# Fitting a nanobody to a halobacterial DUF7344 protein

How can a binder grip a surface that mixes charged, polar and oily side chains? Burying hydrophobic groups is favorable, but polar groups stripped of water need new partners. A DUF7344 domain-containing protein from Halobacteria poses this problem to a 120-residue nanobody.

Target: MTVLDQAHGIPIDPDDAFHVMSNSRRRQVLLSLSQSEEPQTASELAREIAAIENLVAPSEVTGEQRTTVYVALIQSHLEMMDDLGVVDYDERGKRVEATEATKPVANHIREITSACYDPEGSE

Starting nanobody: EVQLVESGGGLVQAGGSLRLSCAASGFTFGIYLMYWYRQAPGKEREWVAAINDDGRTKYADSVKGRFTISRDNSKNTVYLQMNSLKPEDTAVYYCNVYIKQGSPTLNEYWGQGTQVTVSS

Structure prediction before any mutation:
Amino acid sequence: MTVLDQAHGIPIDPDDAFHVMSNSRRRQVLLSLSQSEEPQTASELAREIAAIENLVAPSEVTGEQRTTVYVALIQSHLEMMDDLGVVDYDERGKRVEATEATKPVANHIREITSACYDPEGSE
Amino acid sequence: EVQLVESGGGLVQAGGSLRLSCAASGFTFGIYLMYWYRQAPGKEREWVAAINDDGRTKYADSVKGRFTISRDNSKNTVYLQMNSLKPEDTAVYYCNVYIKQGSPTLNEYWGQGTQVTVSS
Repeated sequence: MTVLDQAHGIPIDPDDAFHVMSNSRRRQVLLSLSQSEEPQTASELAREIAAIENLVAPSEVTGEQRTTVYVALIQSHLEMMDDLGVVDYDERGKRVEATEATKPVANHIREITSACYDPEGSE
Repeated sequence: EVQLVESGGGLVQAGGSLRLSCAASGFTFGIYLMYWYRQAPGKEREWVAAINDDGRTKYADSVKGRFTISRDNSKNTVYLQMNSLKPEDTAVYYCNVYIKQGSPTLNEYWGQGTQVTVSS
């Protein structure tokens, strides 16, 4: 069910929504949180994203691969996403959880990604 | 409930081709990295190929250039096209995913596998 079925939109400025969605790591954070609304650590999110970026099993993610993503999340992405209300980031605990904006934005990410990557139905 | 069901295995002569399918259900398929593994008799299960949500792929050296992984998100299916098959490709082939659905941590799921036998 998309937000388009309702008169009310997502509580985020459109330019900010596009900015959030313009980075693959930020998109993966939203997609992951939309699948579980339980709080998640920045470290576990970094492992998941590193596995995706490097096409390896989560158990085979190296410390360097995880740390590279982790640093980006805690120094830049999570604070910005929290400021815009698409996640709730506890900087002291390095924990992240969904907000009311998380799932709607994640749904649009799925729709855009599906439209942009290999629309096989054209054959 | 998460399910992965492989199909398309069989007996084939060396140099032949097979296409394996893995039908997925019970989770949001299109956002997860999908894997193929194989296990030959008496050996450890080994990684073969991976494909992420944006279509990028990676292969084990032993199959690079011969195998192609692909996905069709509209059918919740991942494929493994196996060309130029060799007797050493004989194995049970498994589809695999790590998903978080309802959990704060990733959980591993496997299909039951499909047998591929390559005769000389």

Every structure and binding outcome here comes from computation rather than experiment. Numbering is sequential along each chain, not an antibody scheme. Each trial mutates the nanobody's best design so far, called the reference. Mutations come in pairs, so neither alone can claim a result.

## Trial 1

Problem: CDR1's Ile31 packs against target Leu31, Gln35 and Arg110; CDR3's Gly102 forms a backbone hydrogen bond with Gln35. Are isoleucine 31 to leucine and glycine 102 to leucine worth keeping?

Solution: No, predicted binding declines sharply, and no reliable pose emerges. Altered branching or lost backbone freedom may disrupt the fit.

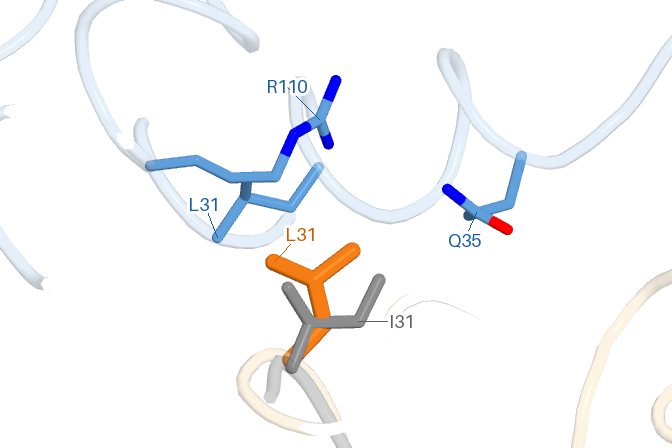
Isoleucine 31 to leucine (old side chain gray, new orange) beside target Leu31, Gln35 and Arg110 (blue). In every panel, a dashed line is a polar contact in that particular model; some don't hold up in repeat predictions, and the text doesn't count them.

## Trial 2

Problem: CDR1's Tyr35 packs against target Val56 and Ala57 and hydrogen-bonds to Val56's backbone; CDR3's Gln101 grazes target Gln35. Do tyrosine 35 to phenylalanine and glutamine 101 to arginine damage binding?

Solution: They don't; predicted binding improves, and this becomes the reference. Phe35 retains the packing, suggesting the hydroxyl is dispensable on this hydrophobic patch. Arg101 remains peripheral, while binder Tyr32 gains a hydrogen bond to target Gln35.

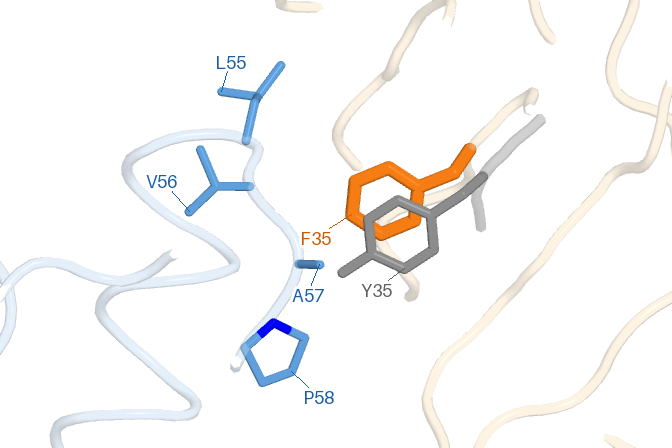
Tyrosine 35 to phenylalanine beside target Val56 and Ala57.

## Trial 3

Problem: In CDR3, Tyr98 lies against target Ala57 and Pro58, and Pro104 against Glu38 and Gln40. Assume tyrosine 98 to serine and proline 104 to isoleucine. Is binding predicted to drop?

Solution: Yes, steeply. Ser98 reaches only Pro58, and Ile104 merely brushes the target. Losing both rings probably loosens the packing.

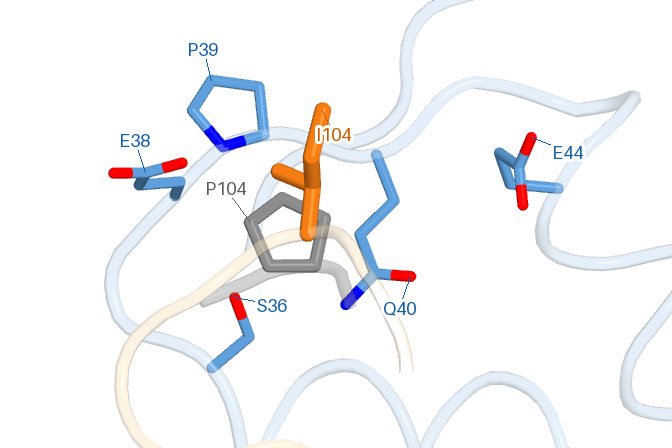
Proline 104 to isoleucine near target Glu38, Pro39 and Gln40.

## Trial 4

Problem: CDR3's Arg101 skims target Gln35, and Leu106 contacts Glu48 and Pro58. Should we expect improvement from arginine 101 to histidine and leucine 106 to tryptophan?

Solution: No, expect a decline. His101 stays marginal. Trp106 adds target Arg47, but binder Lys100 loses its packing on Gln40, so the bulk may disturb neighbors.

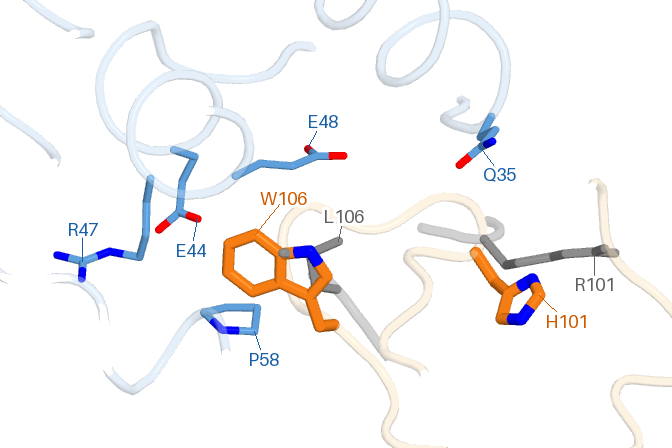
Leucine 106 to tryptophan and arginine 101 to histidine, with target Gln35, Arg47, Glu48 and Pro58.

## Trial 5

Problem: Tyr98 covers target Ala57 and Pro58; Gly102 now only grazes Gln35, Ser36 and Glu38. Are tyrosine 98 to phenylalanine and glycine 102 to tyrosine bad news?

Solution: Yes, predicted binding suffers. Phe98 keeps both contacts, and Tyr102 finds little to touch. Replacing glycine may strain the loop.

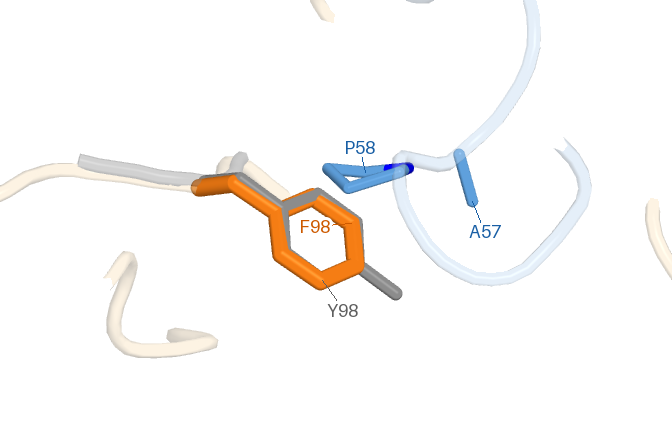
Tyrosine 98 to phenylalanine beside target Ala57 and Pro58.

## Trial 6

Problem: CDR2's Asn52 hydrogen-bonds to target Ile52's backbone and packs against Ile52 and Leu55; Tyr98 meets Ala57 and Pro58. Would asparagine 52 to threonine and tyrosine 98 to lysine be worth adopting?

Solution: No, predicted binding falls greatly, leaving no trustworthy pose. Threonine may miss the hydrogen bond, and lysine brings charge to a nonpolar patch.

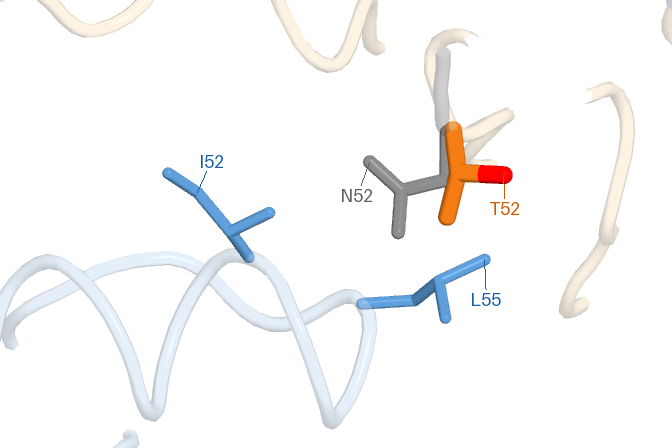
Asparagine 52 to threonine, overlaid on the earlier pose, near target Ile52 and Leu55.

## Trial 7

Problem: Phe35 rests on target Val56 and Ala57, and Pro104 on Glu38 and Gln40. Assess whether phenylalanine 35 to tyrosine and proline 104 to serine harm binding.

Solution: They do; modelled binding weakens. Tyr35 regains its hydrogen bond, and Ser104's backbone makes one to target Glu38. These perhaps fail to repay the cost of burying polar groups and losing proline's rigidity.

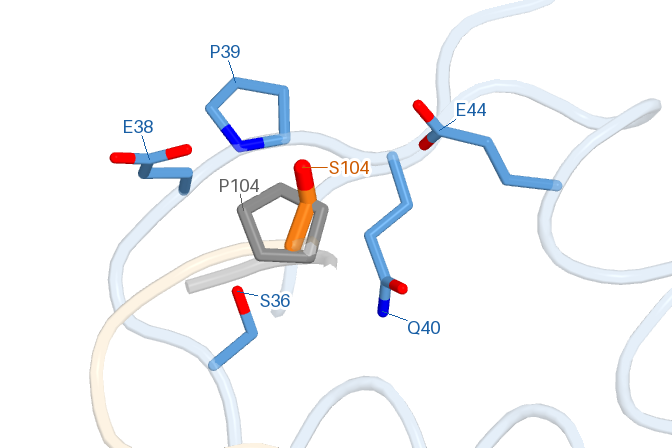
Proline 104 to serine near target Glu38 and Gln40.

## Trial 8

Problem: CDR2's Arg56 hydrogen-bonds to target Glu53's backbone and lies along Leu55; Pro104 touches Glu38 and Gln40. With arginine 56 to glycine and proline 104 to phenylalanine, is binding predicted to drop?

Solution: Yes, it is predicted to drop. Gly56 loses the bond and most of the packing, a likely cost, and Phe104 retains only Glu38.

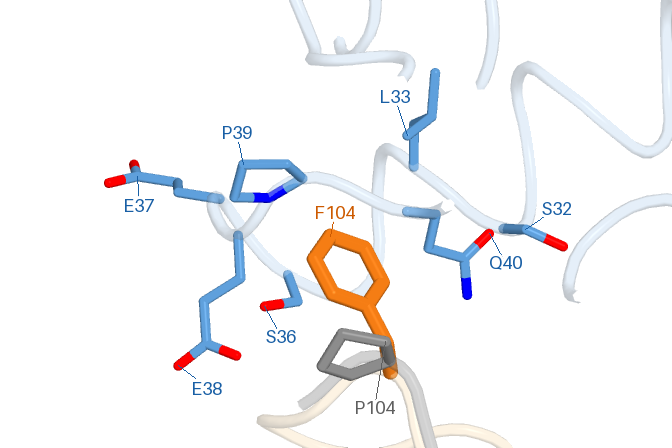
Proline 104 to phenylalanine near target Glu38 and Gln40.

## Trial 9

Problem: CDR2's Asp53 has no stable contact. CDR3's Lys100 hydrogen-bonds to target Ser32 and Gln40 and forms a salt bridge with Glu48. Should aspartate 53 to tyrosine and lysine 100 to tyrosine improve the binder?

Solution: Yes, improvement is expected, making this the reference. The pose shifts: Tyr53 hydrogen-bonds to target Gln28 and packs against Leu31 and Thr113, while Tyr100 leans on Glu48. New packing plausibly outweighs the lost lysine bonds.

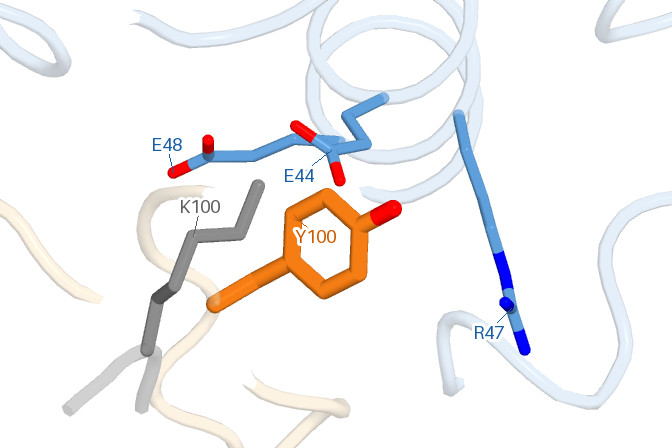
Lysine 100 to tyrosine, with the old binder overlaid on the new pose, near target Glu44, Arg47 and Glu48.

## Trial 10

Problem: Tyr53 engages target Gln28, Leu31 and Thr113; Gly102 brushes Glu38, Pro39 and Gln40. Do tyrosine 53 to threonine and glycine 102 to alanine spell trouble?

Solution: Yes, predicted binding suffers badly. Neither new residue holds a contact. Threonine is probably too short to replace the ring.

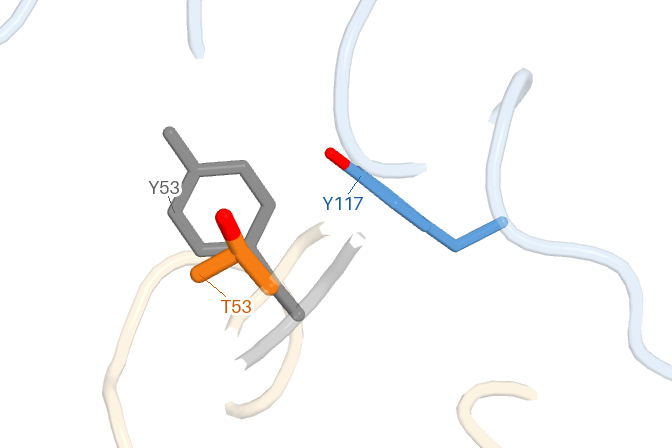
Tyrosine 53 to threonine, with the old binder overlaid on the new pose, near target Tyr117.

## Trial 11

Problem: Tyr53 bonds to target Gln28 and covers Leu31 and Thr113; Leu106 touches Pro58. Are tyrosine 53 to arginine and leucine 106 to isoleucine worth keeping?

Solution: No, computed binding declines. Ile106 retains Pro58. Arg53 preserves the hydrogen bond but packs against target Tyr117 instead, suggesting that bond alone is insufficient.

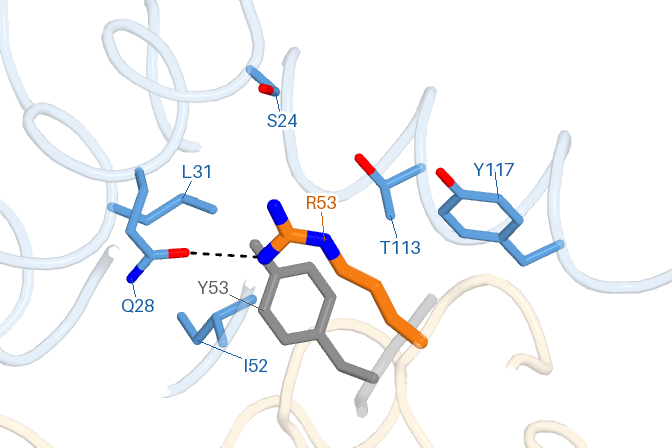
Tyrosine 53 to arginine among target Gln28, Leu31, Thr113 and Tyr117.

## Trial 12

Problem: Tyr53 contacts target Gln28, Leu31 and Thr113; Tyr98 contacts Ala57 and Pro58. Do tyrosine 53 to valine and tyrosine 98 to phenylalanine damage binding?

Solution: They do; predicted binding suffers heavily. Phe98 packs as before, but Val53 only grazes target Tyr117. Hydrophobicity without reach seems inadequate.

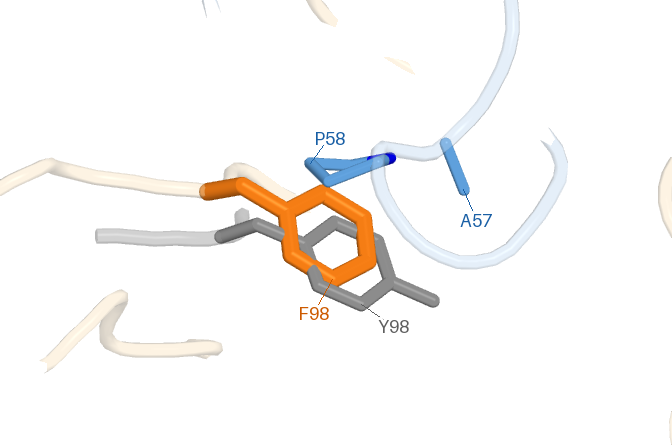
Tyrosine 98 to phenylalanine against target Ala57 and Pro58.

## Trial 13

Problem: In CDR1, Ile31 packs against target Gln35 and Arg110, and Leu33 against Leu55. Assume isoleucine 31 to threonine and leucine 33 to tryptophan. Is binding predicted to fall?

Solution: Yes, sharply, with no dependable pose. Threonine offers less hydrophobic surface, and tryptophan may not fit.

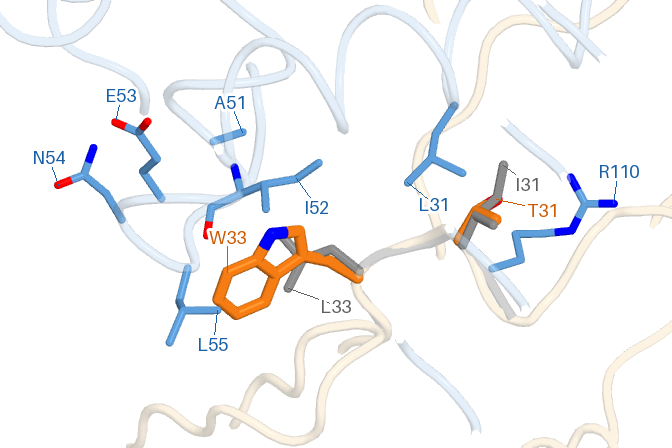
Leucine 33 to tryptophan and isoleucine 31 to threonine, overlaid on the earlier pose, near target Leu31, Leu55 and Arg110.

## Trial 14

Problem: CDR1's Thr28 hydrogen-bonds to target Gln35; CDR3's Ser103 skims Glu44. Should we expect improvement from threonine 28 to glutamate and serine 103 to glycine?

Solution: Yes, improvement is expected, and this becomes the reference. Glu28 keeps the bond and adds a salt bridge with target Arg110, a likely benefit. Gly103 stays peripheral, while binder Tyr32 and Tyr100 gain hydrogen bonds to target Gln35 and Gln28, respectively.

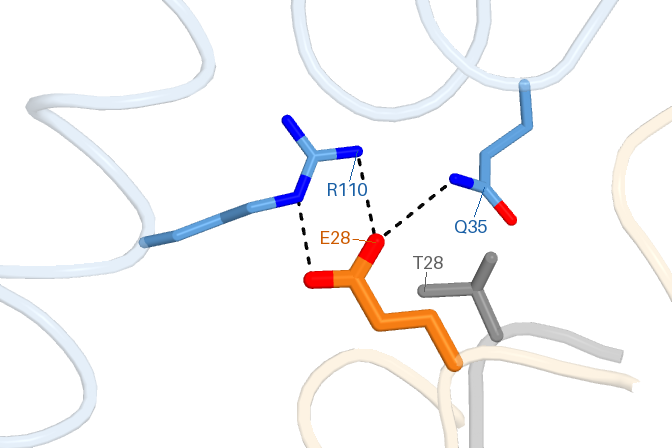
Threonine 28 to glutamate beside target Gln35 and Arg110.

## Trial 15

Problem: Glu28 pairs with target Arg110 and Gln35; Phe35 sits on Val56 and Ala57. Are glutamate 28 to lysine and phenylalanine 35 to tryptophan bad news?

Solution: Yes, predicted binding suffers greatly. Trp35 keeps the same partners, but Lys28 loses both salt bridge and hydrogen bond. Its positive charge probably sits poorly near Arg110.

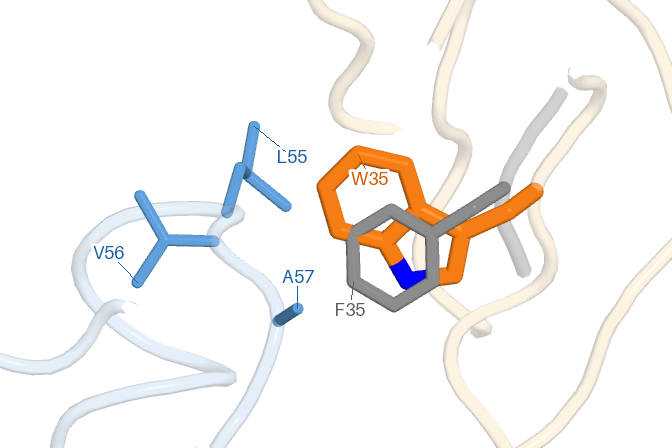
Phenylalanine 35 to tryptophan beside target Val56 and Ala57.

## Trial 16

Problem: In CDR2, Tyr53 bonds to target Gln28 and touches Thr113; Asp54 packs against Tyr117. Are tyrosine 53 to histidine and aspartate 54 to leucine worth adopting?

Solution: Not especially; predicted binding barely changes, so the reference stands. The pose shifts, with His53 against target Ile52 and Leu54 grazing Thr113. Another ring may compensate by packing elsewhere.

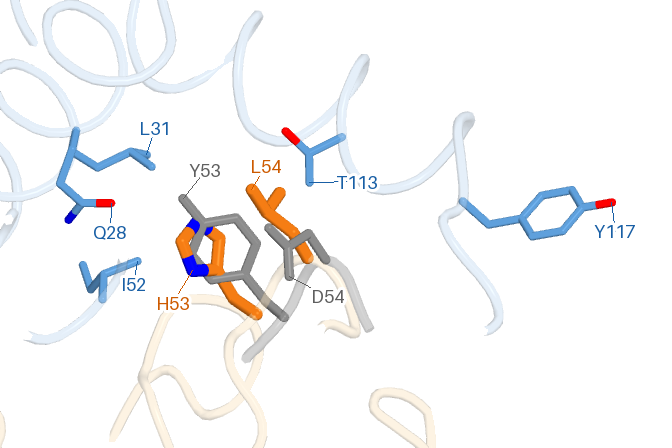
Tyrosine 53 to histidine and aspartate 54 to leucine, near target Gln28, Ile52, Thr113 and Tyr117.

## What the target wants

The best design comes from trial 14 and also carries the mutations of trials 2 and 9. Its interface is confidently modelled, with far better predicted binding than the start.

Final nanobody: EVQLVESGGGLVQAGGSLRLSCAASGFEFGIYLMFWYRQAPGKEREWVAAINYDGRTKYADSVKGRFTISRDNSKNTVYLQMNSLKPEDTAVYYCNVYIYRGGPTLNEYWGQGTQVTVSS

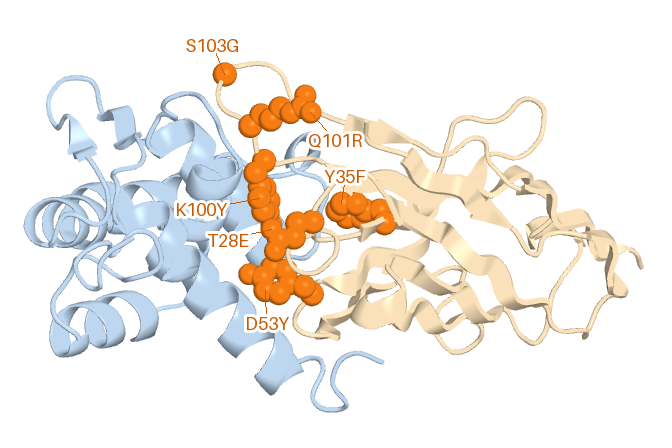
The final complex, target pale blue and binder pale orange, with changed side chains as orange spheres.

The predictions favor hydrophobic cover for the target's Leu55 to Pro58 stretch, supplied by binder Leu33, Phe35, Tyr98 and Leu106, with Arg56 and Lys58 bonding to the neighboring target backbone. Along the target's helices, they favor an acid at binder position 28 facing Arg110, Ile31 against Leu31, Tyr32 bonding to Gln35, and rings at 53 and 100, where tyrosines reach Gln28.

Although paired mutations blur the blame, the predictions argue against short side chains at binder positions 53, 56 and 98, positive charge at 28 or 98, tryptophan at 33, 35 or 106, and replacing Ile31, Gly102 or Pro104.